# Minibinder substitutions against an Actinomycetes mycothiol-dependent maleylpyruvate isomerase metal-binding domain-containing protein

Target sequence: MDGLEMATAERTDLADLLETLTPGQWEAPSLCQGWRVRDVVAHVMSFDGVSLLGMFRRAIRGRILHINQVGVDELASLTTEQLLHRLRAHLRPQGLATTFGGRLALLDVTIHHQDIRRPLGMPRQIPAERLRCVLGASLCSPELPAWRLARGIRLAPTDLDWSHGSGPELTGPAEAVLMAITGRRSAIGELAGPGQPVLAGRLGR

Starting minibinder, 71 residues: MEEEEEEEENLKLLLRVLFFVFGKNLKDKGTYEKIKRIIEKIFYLSKSKERKEIALSYISWIEYIYKEENR

Here is the predicted structure of the unmutated complex.
């Protein structure tokens, strides 16, 4: 399954979750500081229709604010029903989101899907092929902290046929490894091994 | 607002725009080599250590993508 197909499947799984949420859950905090569930959804959708001129406009507006927040602000007037409808109409990524064989879209939606599920207490199993792809790509992405946070640590999740790197070993659920190396401190307590305090120290800064 | 942080964010945005134009075709060797040469030129012309590191990270990223698309 290629990156665009995986991103489509992940967006589908996200839409299925969102269909079940109460209005209060849509307004609940996510793992992204300052973003509610609805704001995370708006972010996931923010690049699909963006033209090259739209990217420059966002850069001008985002001079003081982070570029991701500019995309969220542009969709802030939509209702949660409109956000869900938009996601279901764009399950296959389009525009900017197709870049790198869909891996940018896949990384973004997979990590942010977990930013929603974790605070709501709604765990899931991420398909192994998708999780291996997301872990591998996240460690190479210049947009994510994973390559810095995981430097000199051997990643050896307990529930995935995958490993990466060398040094003090970090073990535990593969989803928790992903969330920790992408900066989500709340996942560190699920991990173990001599690499755990190294990563925890990096996350505490 | 920190000027160094803004310059780094502007470089990242510029590289994202470049990859919007060319990133769909990174499986093609000619496209990959063309983009790589552009980023290498950005690296060579960059005056700050931080901008050089950003350029290198994008070179590593496109190499990863190229390899994955051609496996």
């Amino acid at each position: 399954m290629d990156g665009l197909e995986m991103a489509t499947a992940e967006r589908t799984d996200l839409a299925d979750l969102l269909e079940t949420l109460t209005p209060g859950q849509w307004e609940a905090p996510s793992l992204c500081q300052g973003w509610r569930v609805r704001d995370v959804v708006a972010h996931v959708m923010s690049f699909d229709g963006v033209s090259l001129l739209g990217m420059f406009r966002r850069a001008i507006r985002g001079r003081i604010l982070h570029i991701n927040q500019v995309g969220v602000d542009e969709l802030a007037s939509l209702t949660t029903e409109q956000l869900l409808h938009r996601l279901r109409a764009h399950l296959r990524p389009q525009g900017l989101a197709t870049t790198f064989g869909g891996r940018l879209a896949l990384l973004d939606v997979t990590i942010h899907h977990q930013d929603i599920r974790r605070p709501l207490g709604m765990p899931r199993q991420i398909p192994a092929e998708r999780l291996r792809c997301v872990l591998g790509a996240s460690l190479c992405s210049p947009e994510l902290p994973a390559w810095r946070l995981a430097r000199g640590i051997r990643l050896a999740p307990t529930d995935l046929d995958w490993s990466h790197g060398s040094g003090p070993e970090l073990t535990g659920p593969a989803e928790a490894v992903l969330m920790a190396i992408t900066g989500r401190r709340s996942a560190i307590g699920e991990l173990a091994g001599p690499g755990q305090p190294v990563l925890a120290g990096r996350l505490g800064r | 607002m920190e000027e160094e942080e803004e310059e780094e964010e502007n470089l990242k945005l510029l590289l994202r725009v470049l990859f919007f134009v060319f990133g769909k075709n990174l499986k093609d060797k000619g496209t990959y080599e063309k983009i790589k040469r552009i980023i290498e030129k950005i690296f060579y012309l960059s005056k700050s250590k931080e901008r050089k590191e950003i350029a290198l990270s994008y070179i590593s990223w496109i190499e990863y993508i190229y390899k994955e698309e051609n496996r």

All structures and binding outcomes below are computed predictions, with no experimental measurements behind them.

## Trial 1: E50K

As a result of E50K, predicted affinity was essentially neither gained nor lost. Position 50, in the binder's third helix, made no steady target contact as either glutamate or lysine, which probably explains why reversing its charge mattered so little. Elsewhere, binder Phe20 picked up a contact with target Thr99. The starting design remained the running best.

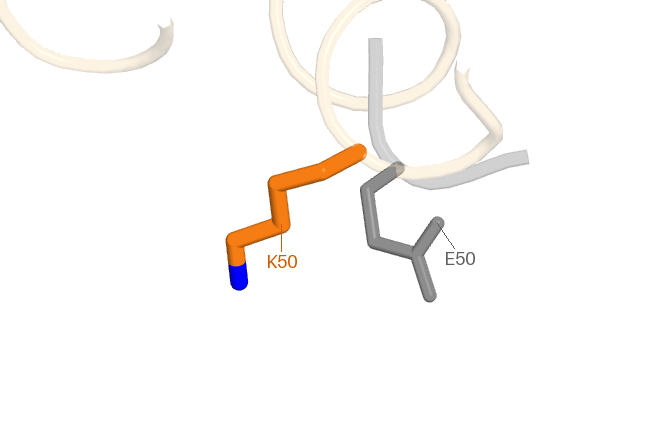
E50K, with no target residue near enough to draw; close-ups show the old side chain in gray, the new one in orange and target residues in blue. Only one of the repeated predictions is pictured each time, with dashes for its possible hydrogen bonds; a bond that most other predictions lack is treated as absent in the text.

## Trial 2: E69R

Here E69R lowered predicted binding sharply. Binder Glu69, in the third helix, had formed a salt bridge with target Arg103. With arginine in its place, the binder could not be positioned reliably on the target. Setting one positive charge against another was the likely problem, and the substitution was discarded.

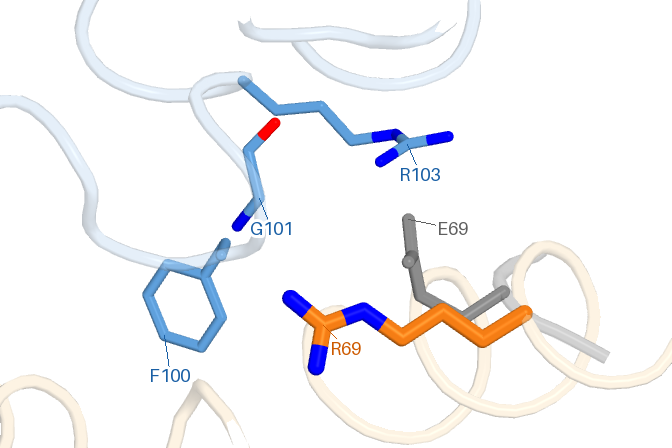
E69R with target Phe100, Gly101 and Arg103.

## Trial 3: V17W and W61F

The predicted change in binding for V17W with W61F was a decrease. In the first helix, binder Val17 had lain against target Leu52 and Met55, whereas the bulkier tryptophan kept only Leu52. In the third, binder Trp61 had covered target Phe100, Ala137, Cys140, Ser141 and Pro142; the smaller phenylalanine lost Ala137 and reached Leu104. Binder Leu13 also left target Ala59, while binder Arg16 and Tyr58 gained target Leu96 and Phe100, respectively. Either size change could have disturbed the fit, and neither was kept.

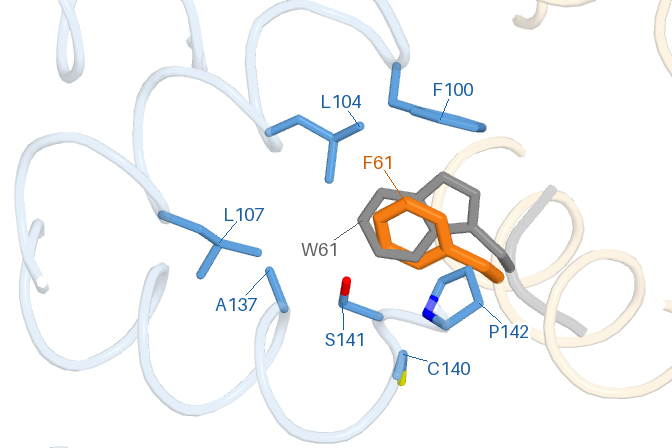
W61F among target Phe100, Leu104, Ala137, Cys140, Ser141 and Pro142.

## Trial 4: E68K

Carrying E68K, the design was predicted to be a much weaker binder than the running best. Binder Glu68, in the third helix, had only grazed target Arg103, yet the lysine variant had no dependable docked arrangement. So light a contact hardly explained the loss, though a positive charge near Arg103 may again have been unfavorable. Glu68 stayed.

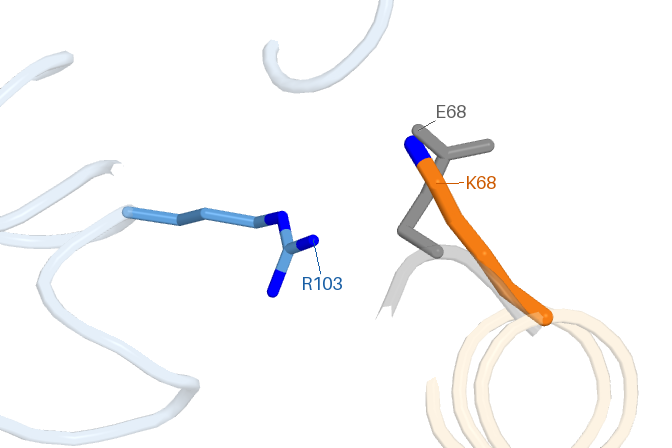
E68K beside target Arg103.

## Trial 5: Y58H

With Y58H, predicted affinity was gained, and this variant became the running best. Binder Tyr58, in the third helix, had rested on target Pro142 and hydrogen-bonded to Glu143. Histidine kept the proline contact but gave up the hydrogen bond. Meanwhile, a backbone-to-backbone hydrogen bond appeared between binder Gly23 and target Phe100. The smaller ring may have let the binder settle differently while still offering proline a flat face.

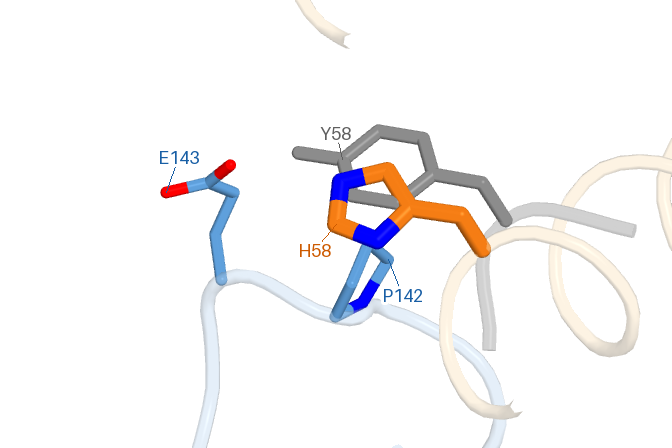
Y58H with target Pro142 and Glu143.

## Trial 6: L13K and E68Q

Together, L13K and E68Q kept predicted binding about steady. Binder Leu13, in the first helix, touched target Ala59 and Ile64 in the running best; lysine retained only Ile64, presumably through its hydrocarbon stem. Binder Gln68 brushed target Arg103 as glutamate had, and binder Trp61 gained target Leu107. A negative charge at position 68 thus seemed dispensable, at least in this pairing. Neither substitution was adopted.

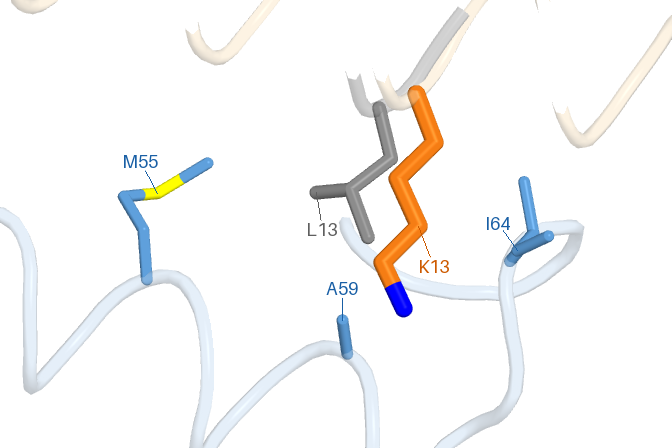
L13K near target Met55, Ala59 and Ile64.

## Trial 7: K24Q

For K24Q, the computed effect on binding was an increase. Binder Lys24, in the loop after the first helix, had hydrogen-bonded to target Thr98. Glutamine bonded to both Thr98 and Thr99. Its neutral amide can donate and accept hydrogen bonds, whereas lysine's side chain only donates, which plausibly suited these neighboring threonines better. Gln24 joined His58 in the running best.

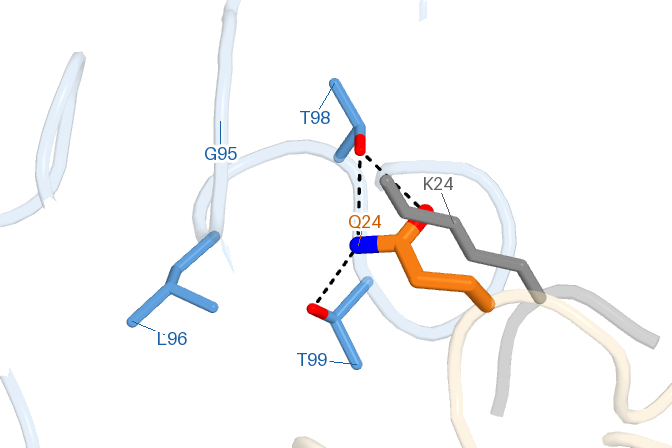
K24Q alongside target Gly95, Leu96, Thr98 and Thr99.

## Trial 8: H58Y and W61V

With H58Y and W61V, the design was expected to bind far more weakly than the running best. Binder His58 had contacted target Pro142, and binder Trp61 had spanned target Phe100, Leu107, Ala137 and Cys140 through Pro142. The variant yielded no trustworthy binding geometry. Tyr58 had been compatible with docking in the starting design, so suspicion fell on valine, which is much too small to replace an indole ring, although W61V was not tested alone. Both were dropped.

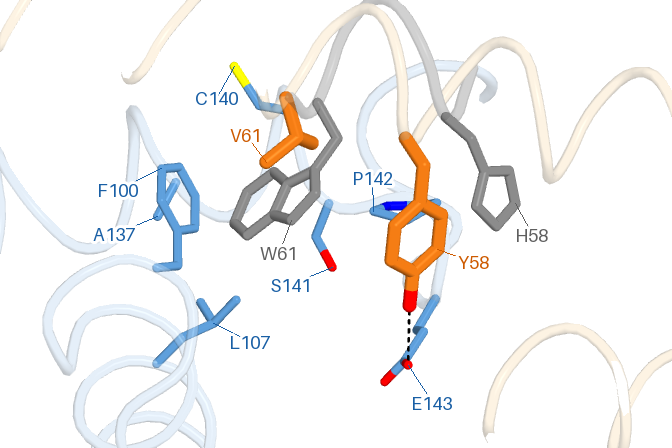
W61V and H58Y with target Phe100, Leu107, Ala137, Cys140, Ser141, Pro142 and Glu143.

## Trial 9: H58M

As a result of H58M, a great deal of predicted affinity was lost. Histidine's contact with target Pro142 gave way to a complex that could not be modelled with confidence. Both tyrosine and histidine had supported docking at binder position 58, suggesting that the proline favored a flat aromatic partner over a flexible chain. His58 was retained.

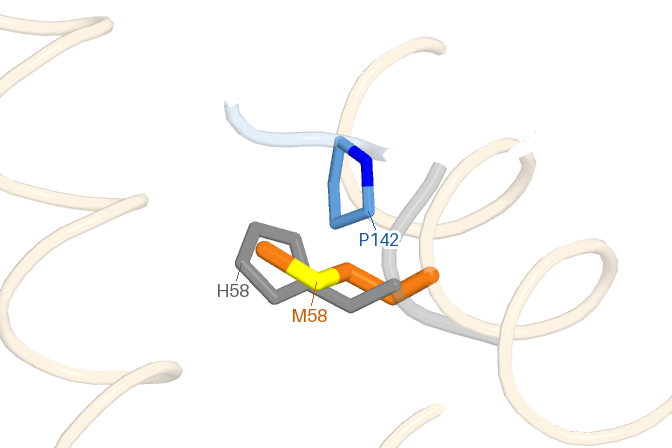
H58M next to target Pro142.

## Trial 10: E9I and L26M

Here E9I and L26M raised predicted binding, and both entered the running best. Binder Glu9, in the first helix, had lacked a lasting target contact, while isoleucine nestled against target Ile64 and Leu65. At binder loop position 26, methionine lay on target Phe100 as leucine had. Binder Trp61 also gained target Leu104. Matching a nonpolar side chain to a nonpolar target loop was an appealing explanation, but the contributions of the substitutions were not separated.

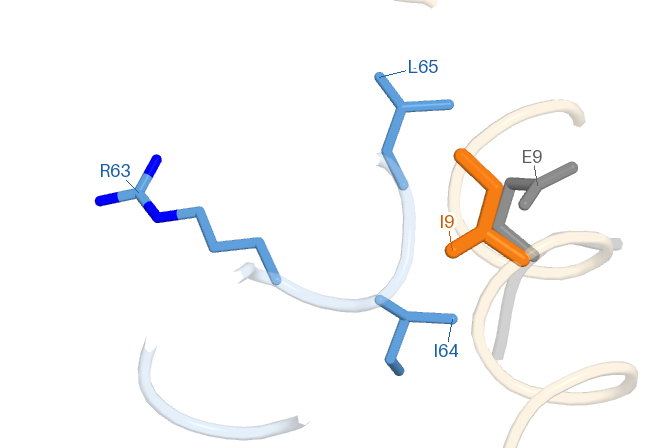
E9I with target Arg63, Ile64 and Leu65.

## Trial 11: E68G

The modelled change in binding for E68G was a large decrease, and it was rejected. Binder position 68 made only marginal contact with target Arg103 before and after, so the contacts did not account for the result. Since glutamine had been tolerated in trial 6, lost charge seemed an insufficient reason. Glycine's flexibility may instead have loosened the end of the third helix.

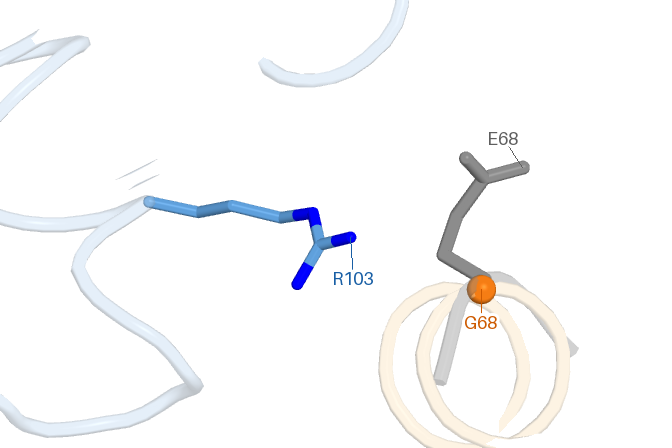
E68G near target Arg103.

## Trial 12: F20M

Carrying F20M, the design was predicted to bind much like the running best. Binder Phe20, in the first helix, had sat against target Met55, Leu96 and Thr99. Methionine kept Leu96 and traded the others for Leu52. This largely nonpolar patch apparently accepted a sizable hydrophobic side chain with or without a ring. Phe20 stayed in place.

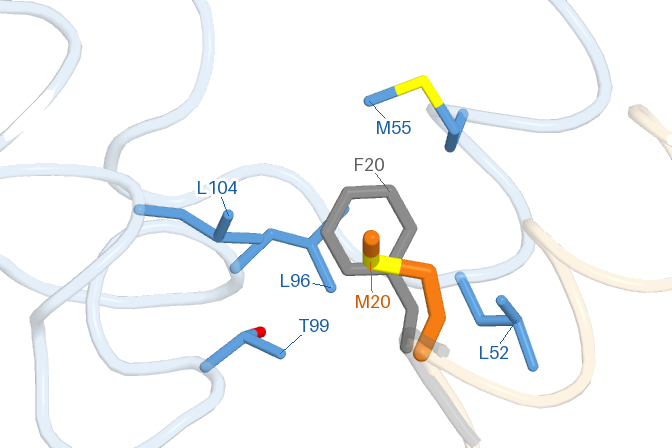
F20M among target Leu52, Met55, Leu96, Thr99 and Leu104.

## Trial 13: V21A and M26Q

Following V21A and M26Q, predicted affinity fell steeply. Shortening binder Val21, in the first helix, left alanine scarcely reaching target Leu52. Binder Gln26 stayed against target Phe100, like methionine, and added a hydrogen bond to its backbone. Binder Phe20 gained target Phe100 and Leu104, and binder Phe22 also reached Phe100.

However, binder Gly23 lost its backbone bond to target Phe100, and binder Gln24 lost its bonds to target Thr98 and Thr99. The new contacts apparently did not make up for this rearrangement, which could not be assigned to either substitution alone. Neither was carried forward.

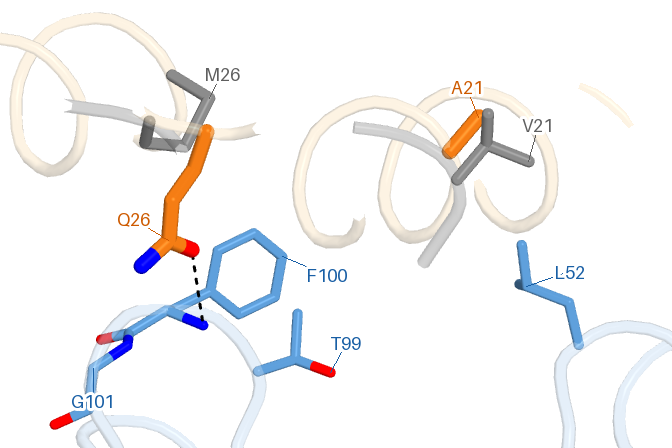
M26Q and V21A with target Leu52, Thr99, Phe100 and Gly101.

## Trial 14: F19Q

Here F19Q lowered predicted binding. Binder Phe19, in the first helix, had bridged target Phe100 and Pro142, whereas glutamine reached only Phe100. A polar amide was probably a poor replacement for a broad hydrophobic ring between these nonpolar side chains. The running best kept Phe19.

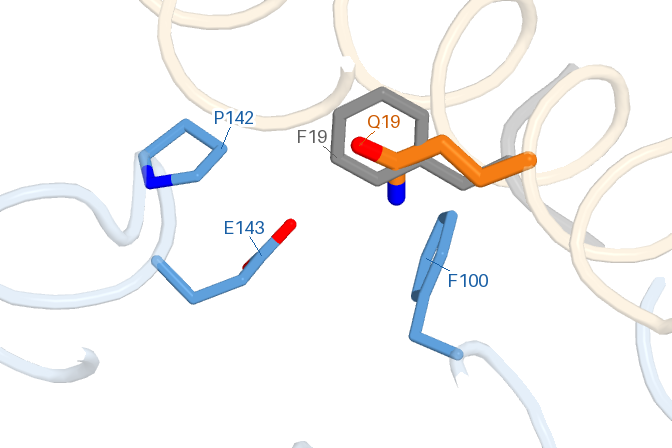
F19Q with target Phe100, Pro142 and Glu143.

## Trial 15: S60R

For S60R, the predicted change in binding was an increase. Binder Ser60, in the third helix, had no persistent target partner, but the longer arginine reached target Trp147. Arginine can lay its stem and flat, charged tip against an indole ring, so the gain may have reflected added packing and perhaps a cation–π interaction. This variant became the running best.

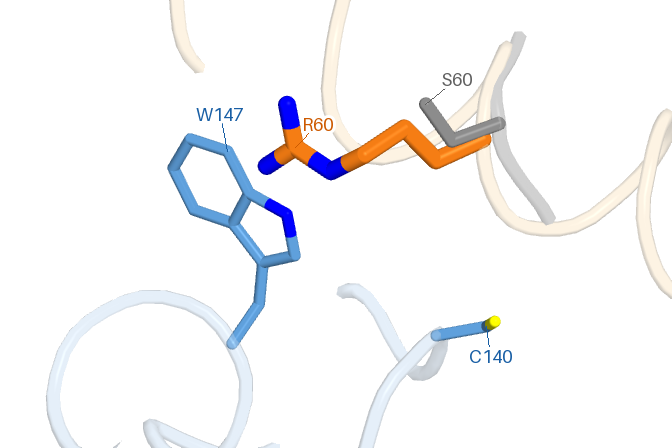
S60R with target Cys140 and Trp147.

## Trial 16: G23Y

Bearing G23Y, the design was computed to be a far weaker binder than the running best. Binder Gly23, at the end of the first helix, had hydrogen-bonded backbone to backbone with target Phe100; tyrosine leaned on target Thr99 instead. Binder Phe19 lost target Phe100 and Pro142, and binder Phe20 lost Thr99, although binder Tyr64 gained Phe100. The bulky ring probably blocked the close approach that glycine allowed, and it was not kept.

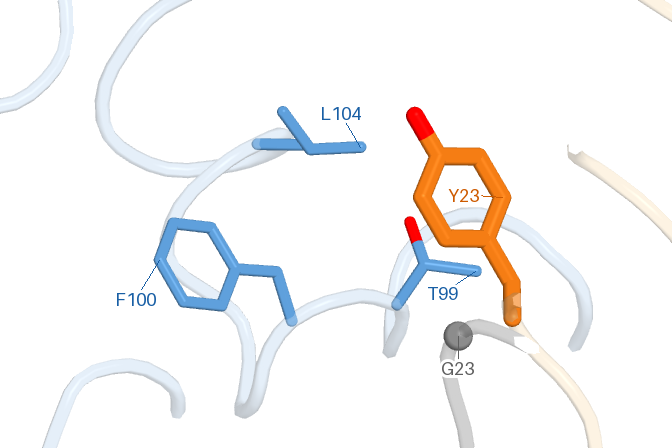
G23Y against target Thr99, Phe100 and Leu104.

## Trial 17: L13I and R16F

As a result of L13I and R16F, both in the first helix, predicted affinity was neither appreciably gained nor lost. Binder Leu13 had touched target Ala59, and isoleucine added target Phe56, Ile60 and Ile64. Replacing binder Arg16 exchanged a salt bridge with target Glu143 for packing on target Met55, Ala59, Ile64 and Ile67. Binder Glu6 gained a salt bridge with target Arg63, binder Ile9 also reached Arg63, and binder Lys12 met target Ile64. These additions may only have offset the lost Glu143 bridge, and the running best was unchanged.

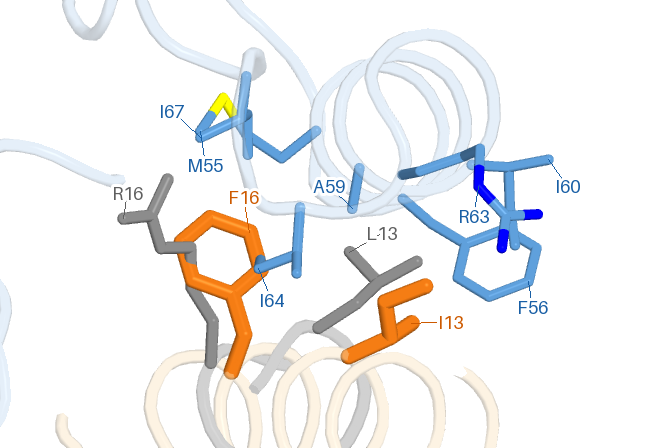
R16F and L13I with target Met55, Phe56, Ala59, Ile60, Arg63, Ile64 and Ile67.

## Trial 18: E69L

Here E69L left predicted binding roughly steady and was not adopted. Binder Glu69's salt bridge with target Arg103 was replaced by glancing leucine contacts with target Phe100, Gly101 and Arg103. The bridge therefore appeared dispensable, suggesting that the large loss with E69R came from introducing arginine rather than from removing glutamate.

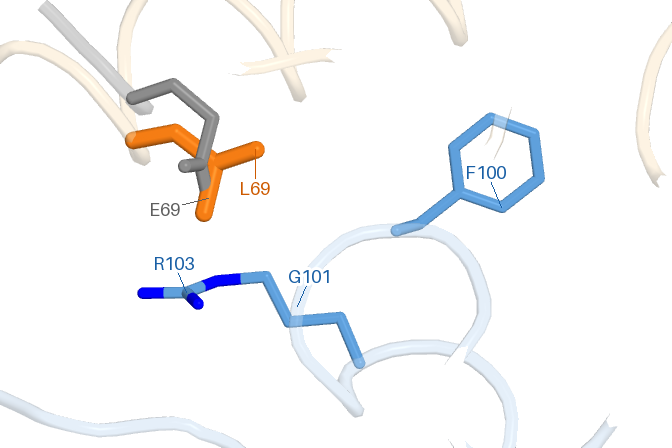
E69L beside target Phe100, Gly101 and Arg103.

## The final design

The best design overall came from trial 15 and carried E9I, K24Q, L26M, Y58H and S60R. It was predicted to bind far better than the starting design, with a confidently modelled interface.

Final sequence: MEEEEEEEINLKLLLRVLFFVFGQNMKDKGTYEKIKRIIEKIFYLSKSKERKEIALSHIRWIEYIYKEENR

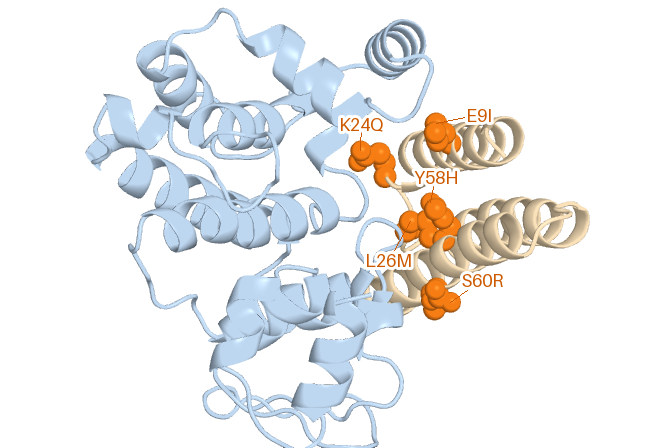
The final complex, with the target in pale blue, the binder in pale orange and side chains differing from the start as orange spheres.

## What the predictions favored

The predictions favored a hydrophobic core around target Phe100 and Pro142. Binder Trp61 covered both, Phe19 bridged them, and a ring at position 58, best as histidine, faced the proline. Binder position 20 accepted phenylalanine or methionine against target Leu96. Binder Tyr64, on target Gly136, Ala137 and Cys140, and binder Ile65, on target Phe100 and Arg103, also contributed contacts but were never varied.

Beside this core, the favored arrangement had binder Gly23 close to the backbone of target Phe100, a nonpolar residue at position 26, and Gln24 hydrogen-bonding to target Thr98 and Thr99. At the edges, binder Arg60 reached target Trp147, and binder Ile9, introduced together with Met26, covered target Ile64 and Leu65.

The predictions disfavored bulk at binder position 23, glutamine at 19, methionine at 58, glycine at 68, and positive charge at 68 or 69 near target Arg103. Paired substitutions that shrank Trp61, or that shortened Val21 while making position 26 polar, also fared poorly. The salt bridges to target Arg103 and Glu143 appeared replaceable, and extra contacts alone did not ensure stronger predicted binding.